# A minibinder against a bacterial NifU-like protein

The binder covered a mostly helical surface of a bacterial NifU-like protein. Leucine, valine, isoleucine and tyrosine side chains lay there alongside charged residues and accessible backbone groups.

Target sequence: MALDELYQEILLDHYKHPRNKGRVENADLSVDLKNPFCGDEILLTVRFDQDKISAMAFEGHGCVISQASASLMTEKIKGLAIDEARQVIERFQRMLKREADEHSDTACSAACRHHASDEELDELNALQGVCEYPSRVKCAMLAWRSLMQALEQRKQIT

Starting binder, 91 residues: MKFKKFFKLDDRIAEAGENASEELRKEFINLARELFEDGLISEEFLEFFIYAGNGYFSEEERKKYKEKFEKVDLFFLSGPENDREVALLFN

Predicted starting complex, target first:
């Protein structure tokens, strides 16, 4: 099976069988975000235990990309310390933005450059293909923006 | 590749929303006809893309066409591909 086909199957699985879909009972924080571009919506609920994200769930509706991204995010982030979650967020954002200086520079590039898959992102790498399509990057980021907002809100109440 | 050009136009229309020009929409529809003439999409998908190029899908319509939208979403999730492999999604 080609890598692209594996990525498609991962995303379809998370779309059809979302992990952590629902609401966290007695959540510490709740964030409701909409993608005004395509009408995708997510409600993220989070509970913390000290500095760990002890429970996380999402509800909403949207395209395959936004729903699969939310499912993958909750699976990756739940149980992590907040600092660890921020590191995952930063890596995911970097993957989707595809730094321009790595892209097809015509100058003498390092010919021995290795493939840039991020091992820390694991199955989240399945979303890397959306980086060429700005409207779809917004779909992939919706859940992550809700998490970033939740973490920012938590800083303000602690 | 023809599918990449086509879906780059789709993305530009999605980004523009209500402000998408008639010229942009006509270009999108013309490429959909080319894909059909080349045997790369079915008549059913040609009709779907012509409808999409002429307007917006309401939330109700997006539910009605869920399977077609899912196949379009799969294109955006693919890595490198050629037109014949992509055509499998749309026939």
């Amino acid at each position: 099976m080609a890598l692209d086909e594996l990525y498609q199957e991962i995303l379809l699985d998370h779309y059809k069988h979302p992990r952590n879909k629902g609401r966290v009972e007695n959540a510490d924080l709740s964030v409701d975000l909409k993608n005004p571009f395509c009408g995708d919506e997510i409600l993220l609920t989070v509970r913390f235990d000290q500095d760990k994200i002890s429970a996380m769930a999402f509800e909403g509706h949207g395209c395959v990309i936004s729903q699969a991204s939310a499912s993958l995010m909750t699976e990756k982030i739940k149980g992590l310390a907040i600092d660890e979650a921020r590191q995952v967020i930063e890596r995911f954002q970097r993957m989707l933005k595809r730094e321009a200086d790595e892209h097809s520079d015509t100058a003498c590039s390092a010919a021995c450059r290795h493939h840039a898959s991020d091992e820390e992102l694991d199955e989240l790498n399945a979303l890397q293909g959306v980086c060429e399509y700005p409207s779809r990057v917004k779909c992939a980021m919706l859940a992550w923006r809700s998490l970033m907002q939740a973490l920012e809100q938590r800083k303000q109440i602690t | 590749m023809k599918f990449k050009k086509f879906f780059k136009l789709d993305d530009r229309i999605a980004e523009a929303g209500e402000n998408a020009s008639e010229e942009l929409r006509k270009e999108f529809i013309n490429l959909a006809r080319e894909l059909f003439e080349d045997g790369l999409i079915s008549e059913e998908f040609l009709e779907f893309f012509i409808y999409a190029g002429n307007g917006y899908f309401s939330e109700e319509e997006r539910k009605k066409y869920k399977e077609k939208f899912e196949k379009v979403d799969l294109f955006f999730l693919s890595g490198p591909e050629n037109d014949r492999e992509v055509a499998l999604l749309f026939n």

All structures and binding effects described here were model predictions, and experiments might show something different.

At the start, binder helix 1 ran along the target's E132 to K138 segment, where binder D11 hydrogen-bonded to target S135. Binder helix 4 set E70, D73, L74, F76 and L77 against target L11, L12, Y15, V64, I65, Y133 and R136. Each step made one or more replacements in the baseline, the best design up to that point, and was judged against it.

## Helix 4 over target V64 and I65

Step 1, L77A in binder helix 4, was predicted to improve binding. The leucine had rested against target L11 and I65. Alanine kept the I65 contact and formed a backbone-to-backbone hydrogen bond with target G129, while binder F76 gained a similar bond with target V130. Binder D73 and L74 also reached target I65 and L11, respectively. The smaller side chain probably let the helix settle closer, and A77 entered the baseline.

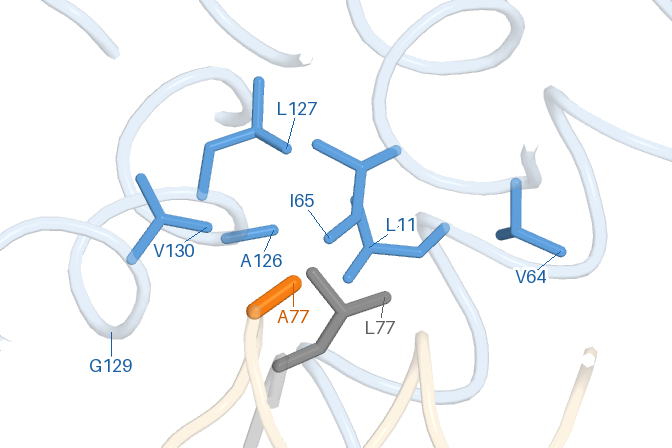
L77A, with the old side chain in gray, the new one in orange, and target residues including L11, I65, G129 and V130 in blue. Each close-up shows one of several predicted models, with close polar atoms joined by dashes; only those that persist from model to model count as bonds in the text.

In step 2, D73Y was predicted to weaken binding greatly. The aspartate had touched target V64 and I65 and hydrogen-bonded to the V64 backbone. Tyrosine extended the packing to target C63 and R136 but lost that bond. A short carboxylate is well suited to accepting a backbone hydrogen bond, and the ring's added surface apparently could not compensate. D73 stayed.

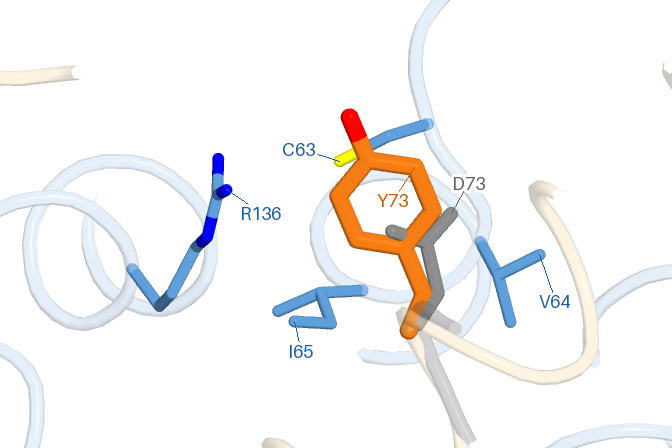
D73Y beside target C63, V64, I65 and R136.

Step 3 combined E70I/F76M in helix 4 and was predicted to strengthen binding substantially. Isoleucine met target Y15 and V64 as glutamate had, and methionine preserved the packing against target Y133 and R136 and the backbone bond to V130. Target R136 exchanged a salt bridge with binder D10 for one with binder D73. In helix 1, F7 gained contact with target Y133, K8 traded its hydrogen bond to target E132 for packing, and E15 lost its salt bridge to target K138.

Isoleucine plausibly suited its nonpolar neighbors better, and flexible methionine may have eased the fit, but neither could be credited alone. Both were carried forward.

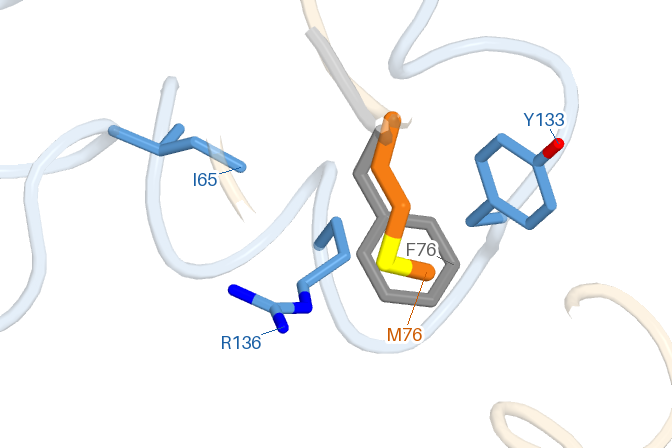
F76M with target I65, Y133 and R136.

## Helix 1 along target Y133 and S135

Step 4 shortened a helix 1 side chain with F7A, which was predicted to impair binding. Alanine still touched target Y133, though a methyl group offers much less surface than a ring. Binder D10 and E15 regained their salt bridges, but binder K8 lost its packing against target E132, and binder D73 its hydrogen bond to target V64. Poorer coverage of the tyrosine may have contributed, and F7 was retained.

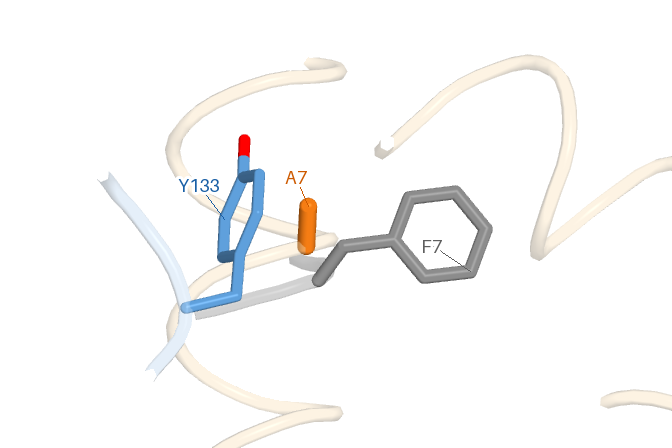
F7A next to target Y133.

A14P, further along helix 1 in step 5, was predicted to weaken binding sharply. The alanine had only grazed target S135, and proline made no lasting contact, so the contacts explained little. Proline lacks the backbone NH that a helix uses for hydrogen bonding and may have distorted the stretch carrying binder D11 and E15. The baseline kept A14.

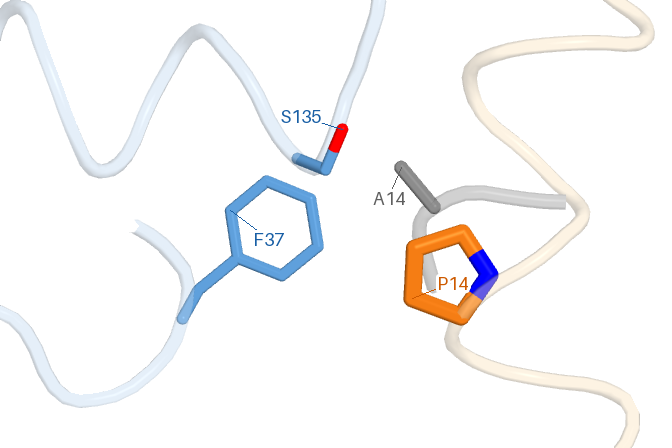
A14P near target F37 and S135.

## The patch around target Y15 and V64

Step 6 put a positive charge on helix 4 with I70R and was predicted to impair binding severely. Isoleucine had lain against target Y15 and V64. Arginine kept V64, exchanged Y15 for target L12, and came close to the like charge of target K16. Binder D73 also lost its bond to the target backbone. Repulsion and the loss of tyrosine packing were likely causes, and I70 remained.

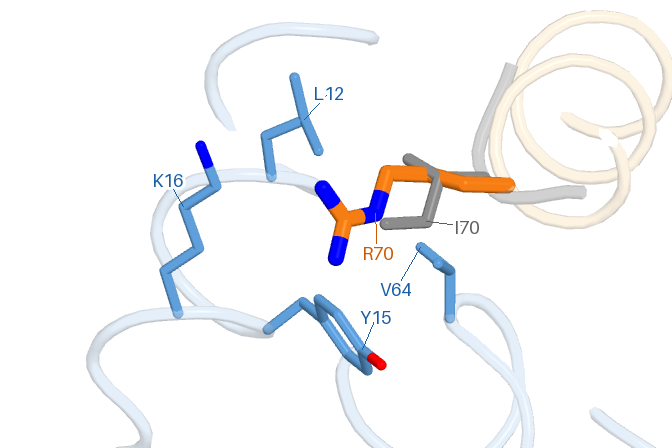
I70R among target L12, Y15, K16 and V64.

With D73W in step 7, binding was predicted to weaken greatly, and the replacement was dropped. Tryptophan touched target C63, V64 and I65 but gave up the aspartate's hydrogen bond to V64 and its salt bridge to target R136. Binder A77 also came away from target I65. Together with D73Y, this suggested that the site favored a compact hydrogen-bond acceptor over a bulky ring.

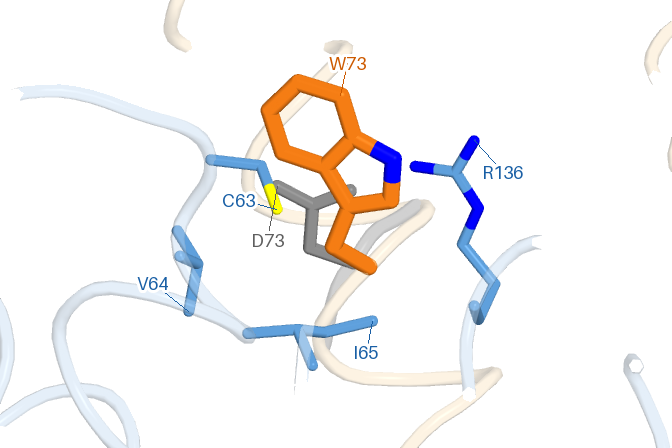
D73W beside target C63, V64, I65 and R136.

## Target Y133 and the target's N-terminal helix

Step 8, F7I in helix 1, was predicted to impair binding. Isoleucine maintained contact with target Y133, and binder S78 gained hydrogen bonds to target D4 and Q8. As with alanine here, however, binder K8 lost its packing against target E132 and binder D73 its bond to target V64. Binder L74 also left target L12. Nonpolar character alone seemed insufficient, perhaps because a flat ring fitted the tyrosine better. F7 stayed.

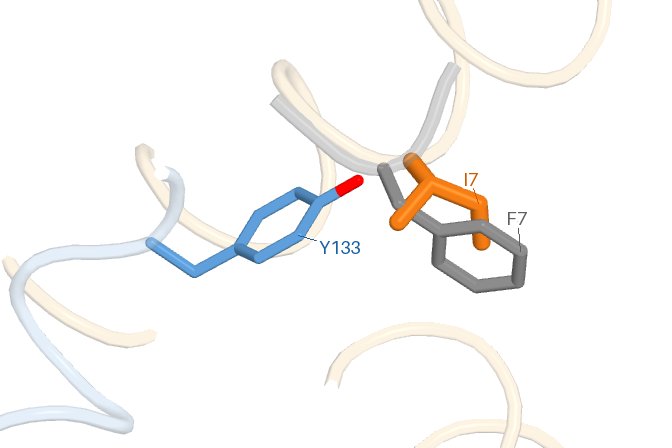
F7I next to target Y133.

The pair M76Y/S78I in step 9 was predicted to leave binding essentially unchanged. Tyrosine reproduced methionine's contacts with target V130, Y133 and R136. In the loop after helix 4, serine had hydrogen-bonded to target Q8 and Q128, whereas isoleucine lay against target D4, Y7, Q8 and L11. Among other shifts, binder F75 gained contact with target Y133 as binder F7 lost it. Gains and losses may have cancelled, but the separate effects were unresolved, and neither replacement was adopted.

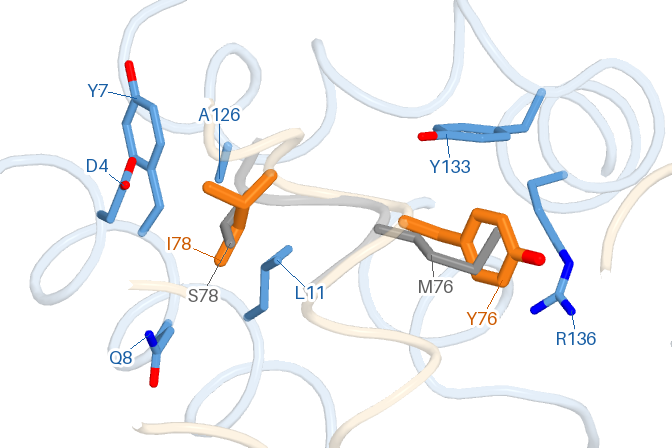
M76Y/S78I with target residues including D4, Y7, Q8, L11, Y133 and R136.

In step 10, L89W in binder helix 5 was predicted to weaken binding by a wide margin. Leucine had only brushed target Q8. Tryptophan packed against it, while binder L74 lost its own contact there and binder D73 lost its bond to target V64. The large ring may have nudged helix 4 out of place, at a cost that new salt bridges from binder D10 and D11 to target R136 did not repay. L89 was kept.

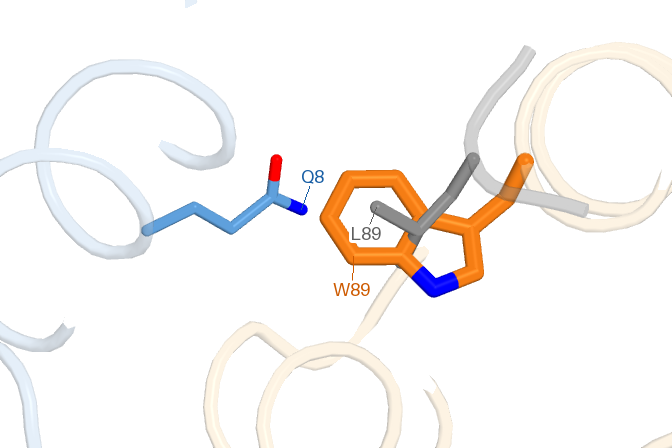
L89W next to target Q8.

P80F, in the loop following helix 4, was predicted to impair binding in step 11. Proline had touched target D4, and phenylalanine reached target Q8 as well, but the backbone of binder S78 lost its hydrogen bond to target Q128. Proline's rigidity may have helped to shape this loop, and it stayed in the baseline.

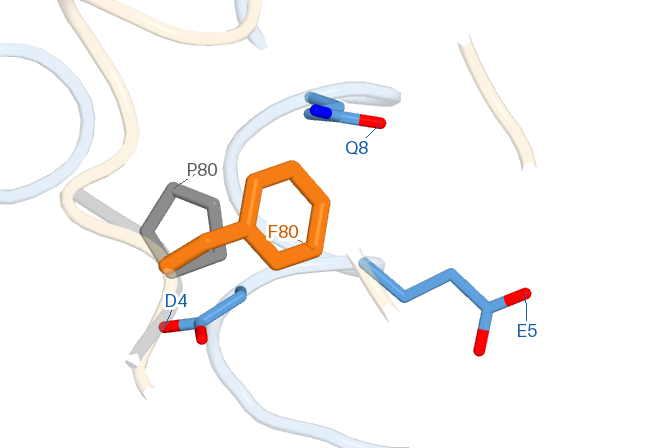
P80F near target D4, E5 and Q8.

Step 12 introduced M76Q in helix 4, which was predicted to weaken binding drastically. Methionine had lain against target Y133 and R136, but the variant could not be placed reliably on the target, so its contacts were unknown. Phenylalanine, methionine and tyrosine had all packed here, suggesting a need for nonpolar surface that glutamine's amide could not meet. M76 was retained.

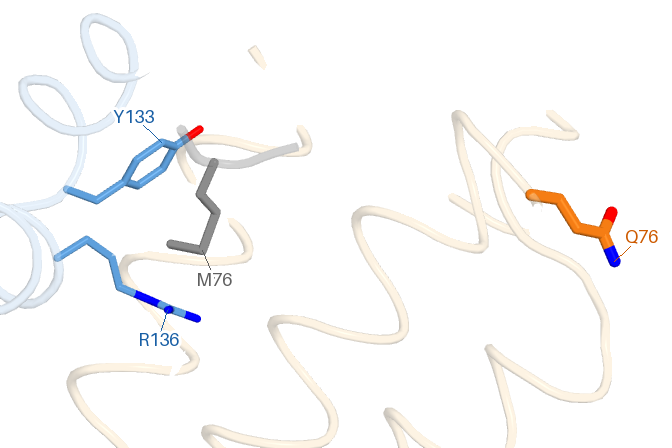
M76Q, overlaid on the earlier design's pose, with target Y133 and R136.

## Helices 4 and 5, in and around the contact face

In step 13, V86A in helix 5 was predicted to strengthen binding. Neither valine nor alanine made sustained contact with the target, and the only other change was that binder L74 no longer touched target L12. The contacts did not explain the gain, although a change in the binder's internal packing was possible. A86 joined the baseline.

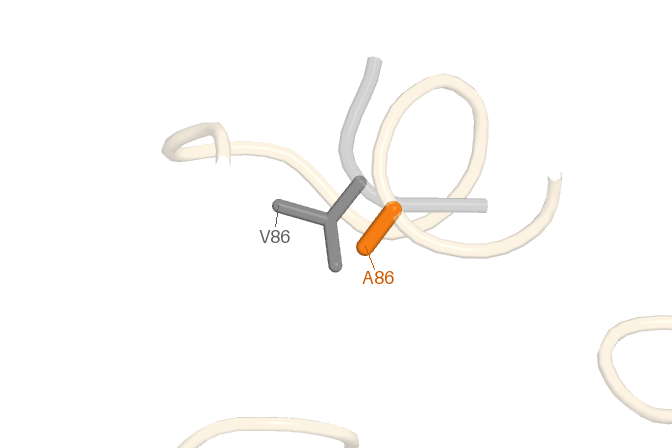
V86A, with no target residue close enough to be drawn.

F75L in helix 4, tried in step 14, was predicted to impair binding heavily. Phenylalanine had skimmed target Y133, and leucine made similarly faint contact with target Q8. Binder L74 regained target L12, but binder E15 and A77 lost their packing against target S135 and I65, respectively. Changes on both contact helices suggested that the ring helped hold them in position. F75 stayed.

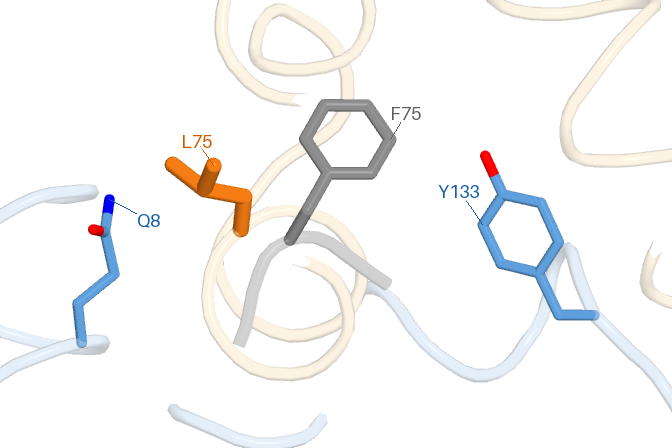
F75L with target Q8 and Y133.

Step 15, A77T in helix 4, was predicted to weaken binding greatly and was not adopted. Threonine kept alanine's contact with target I65 and its backbone bond to target G129, and added packing against target L11 and V130. Its branched, polar side chain may have crowded this close approach or buried an unpaired hydroxyl. Since alanine had also outperformed leucine, small size seemed the likeliest requirement.

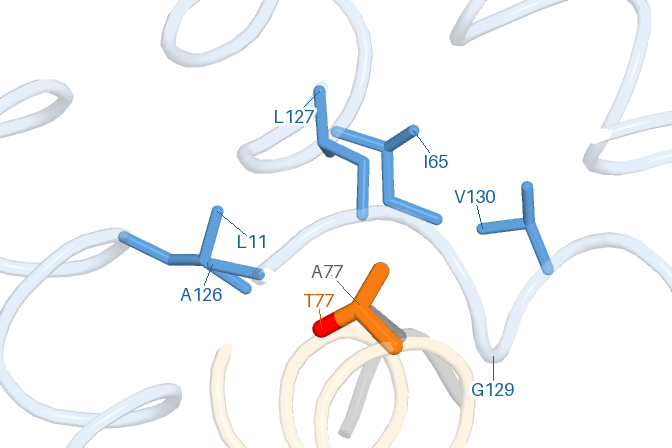
A77T among target L11, I65, A126, L127, G129 and V130.

## What the target surface favored

The best design carried E70I/F76M/L77A/V86A and was predicted to bind far more strongly than the starting binder.

Final sequence: MKFKKFFKLDDRIAEAGENASEELRKEFINLARELFEDGLISEEFLEFFIYAGNGYFSEEERKKYKEKFIKVDLFMASGPENDREAALLFN

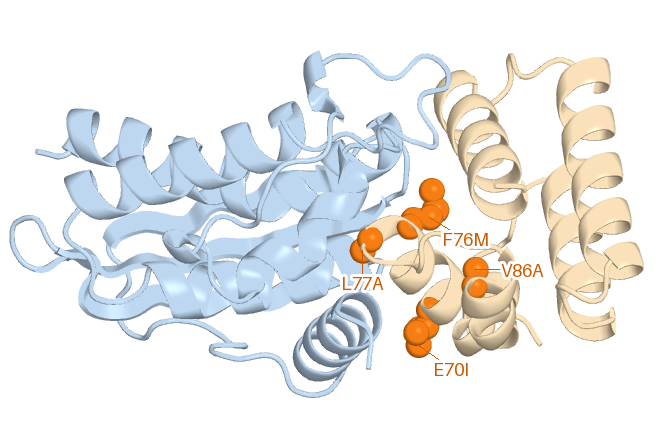
The final complex, with the target in pale blue, the binder in pale orange and the side chains that differ from the start as orange spheres.

The predictions favored a closely seated helix 4. Binder position 77 did best with a small alanine, against target I65 and the G129 backbone, and position 73 with an aspartate linking the target's V64 backbone and R136. Isoleucine at 70, over target Y15 and V64, and methionine at 76, against target Y133 and R136, were favored as a pair. On helix 1, aromatic F7 was preferred beside target Y133. Binder K4, K8, D11 and E15 supplied polar contacts to target E132, S135 and K138, but were never varied. Around that face, the predictions favored binder F75, P80, A86 and L89.

They disfavored large rings at binder positions 73, 80 and 89, arginine at 70 near target K16, glutamine at 76, branched side chains at 77 and proline at 14. Touching more target residues often accompanied weaker predicted binding, particularly when a hydrogen bond involving the backbone was lost in exchange.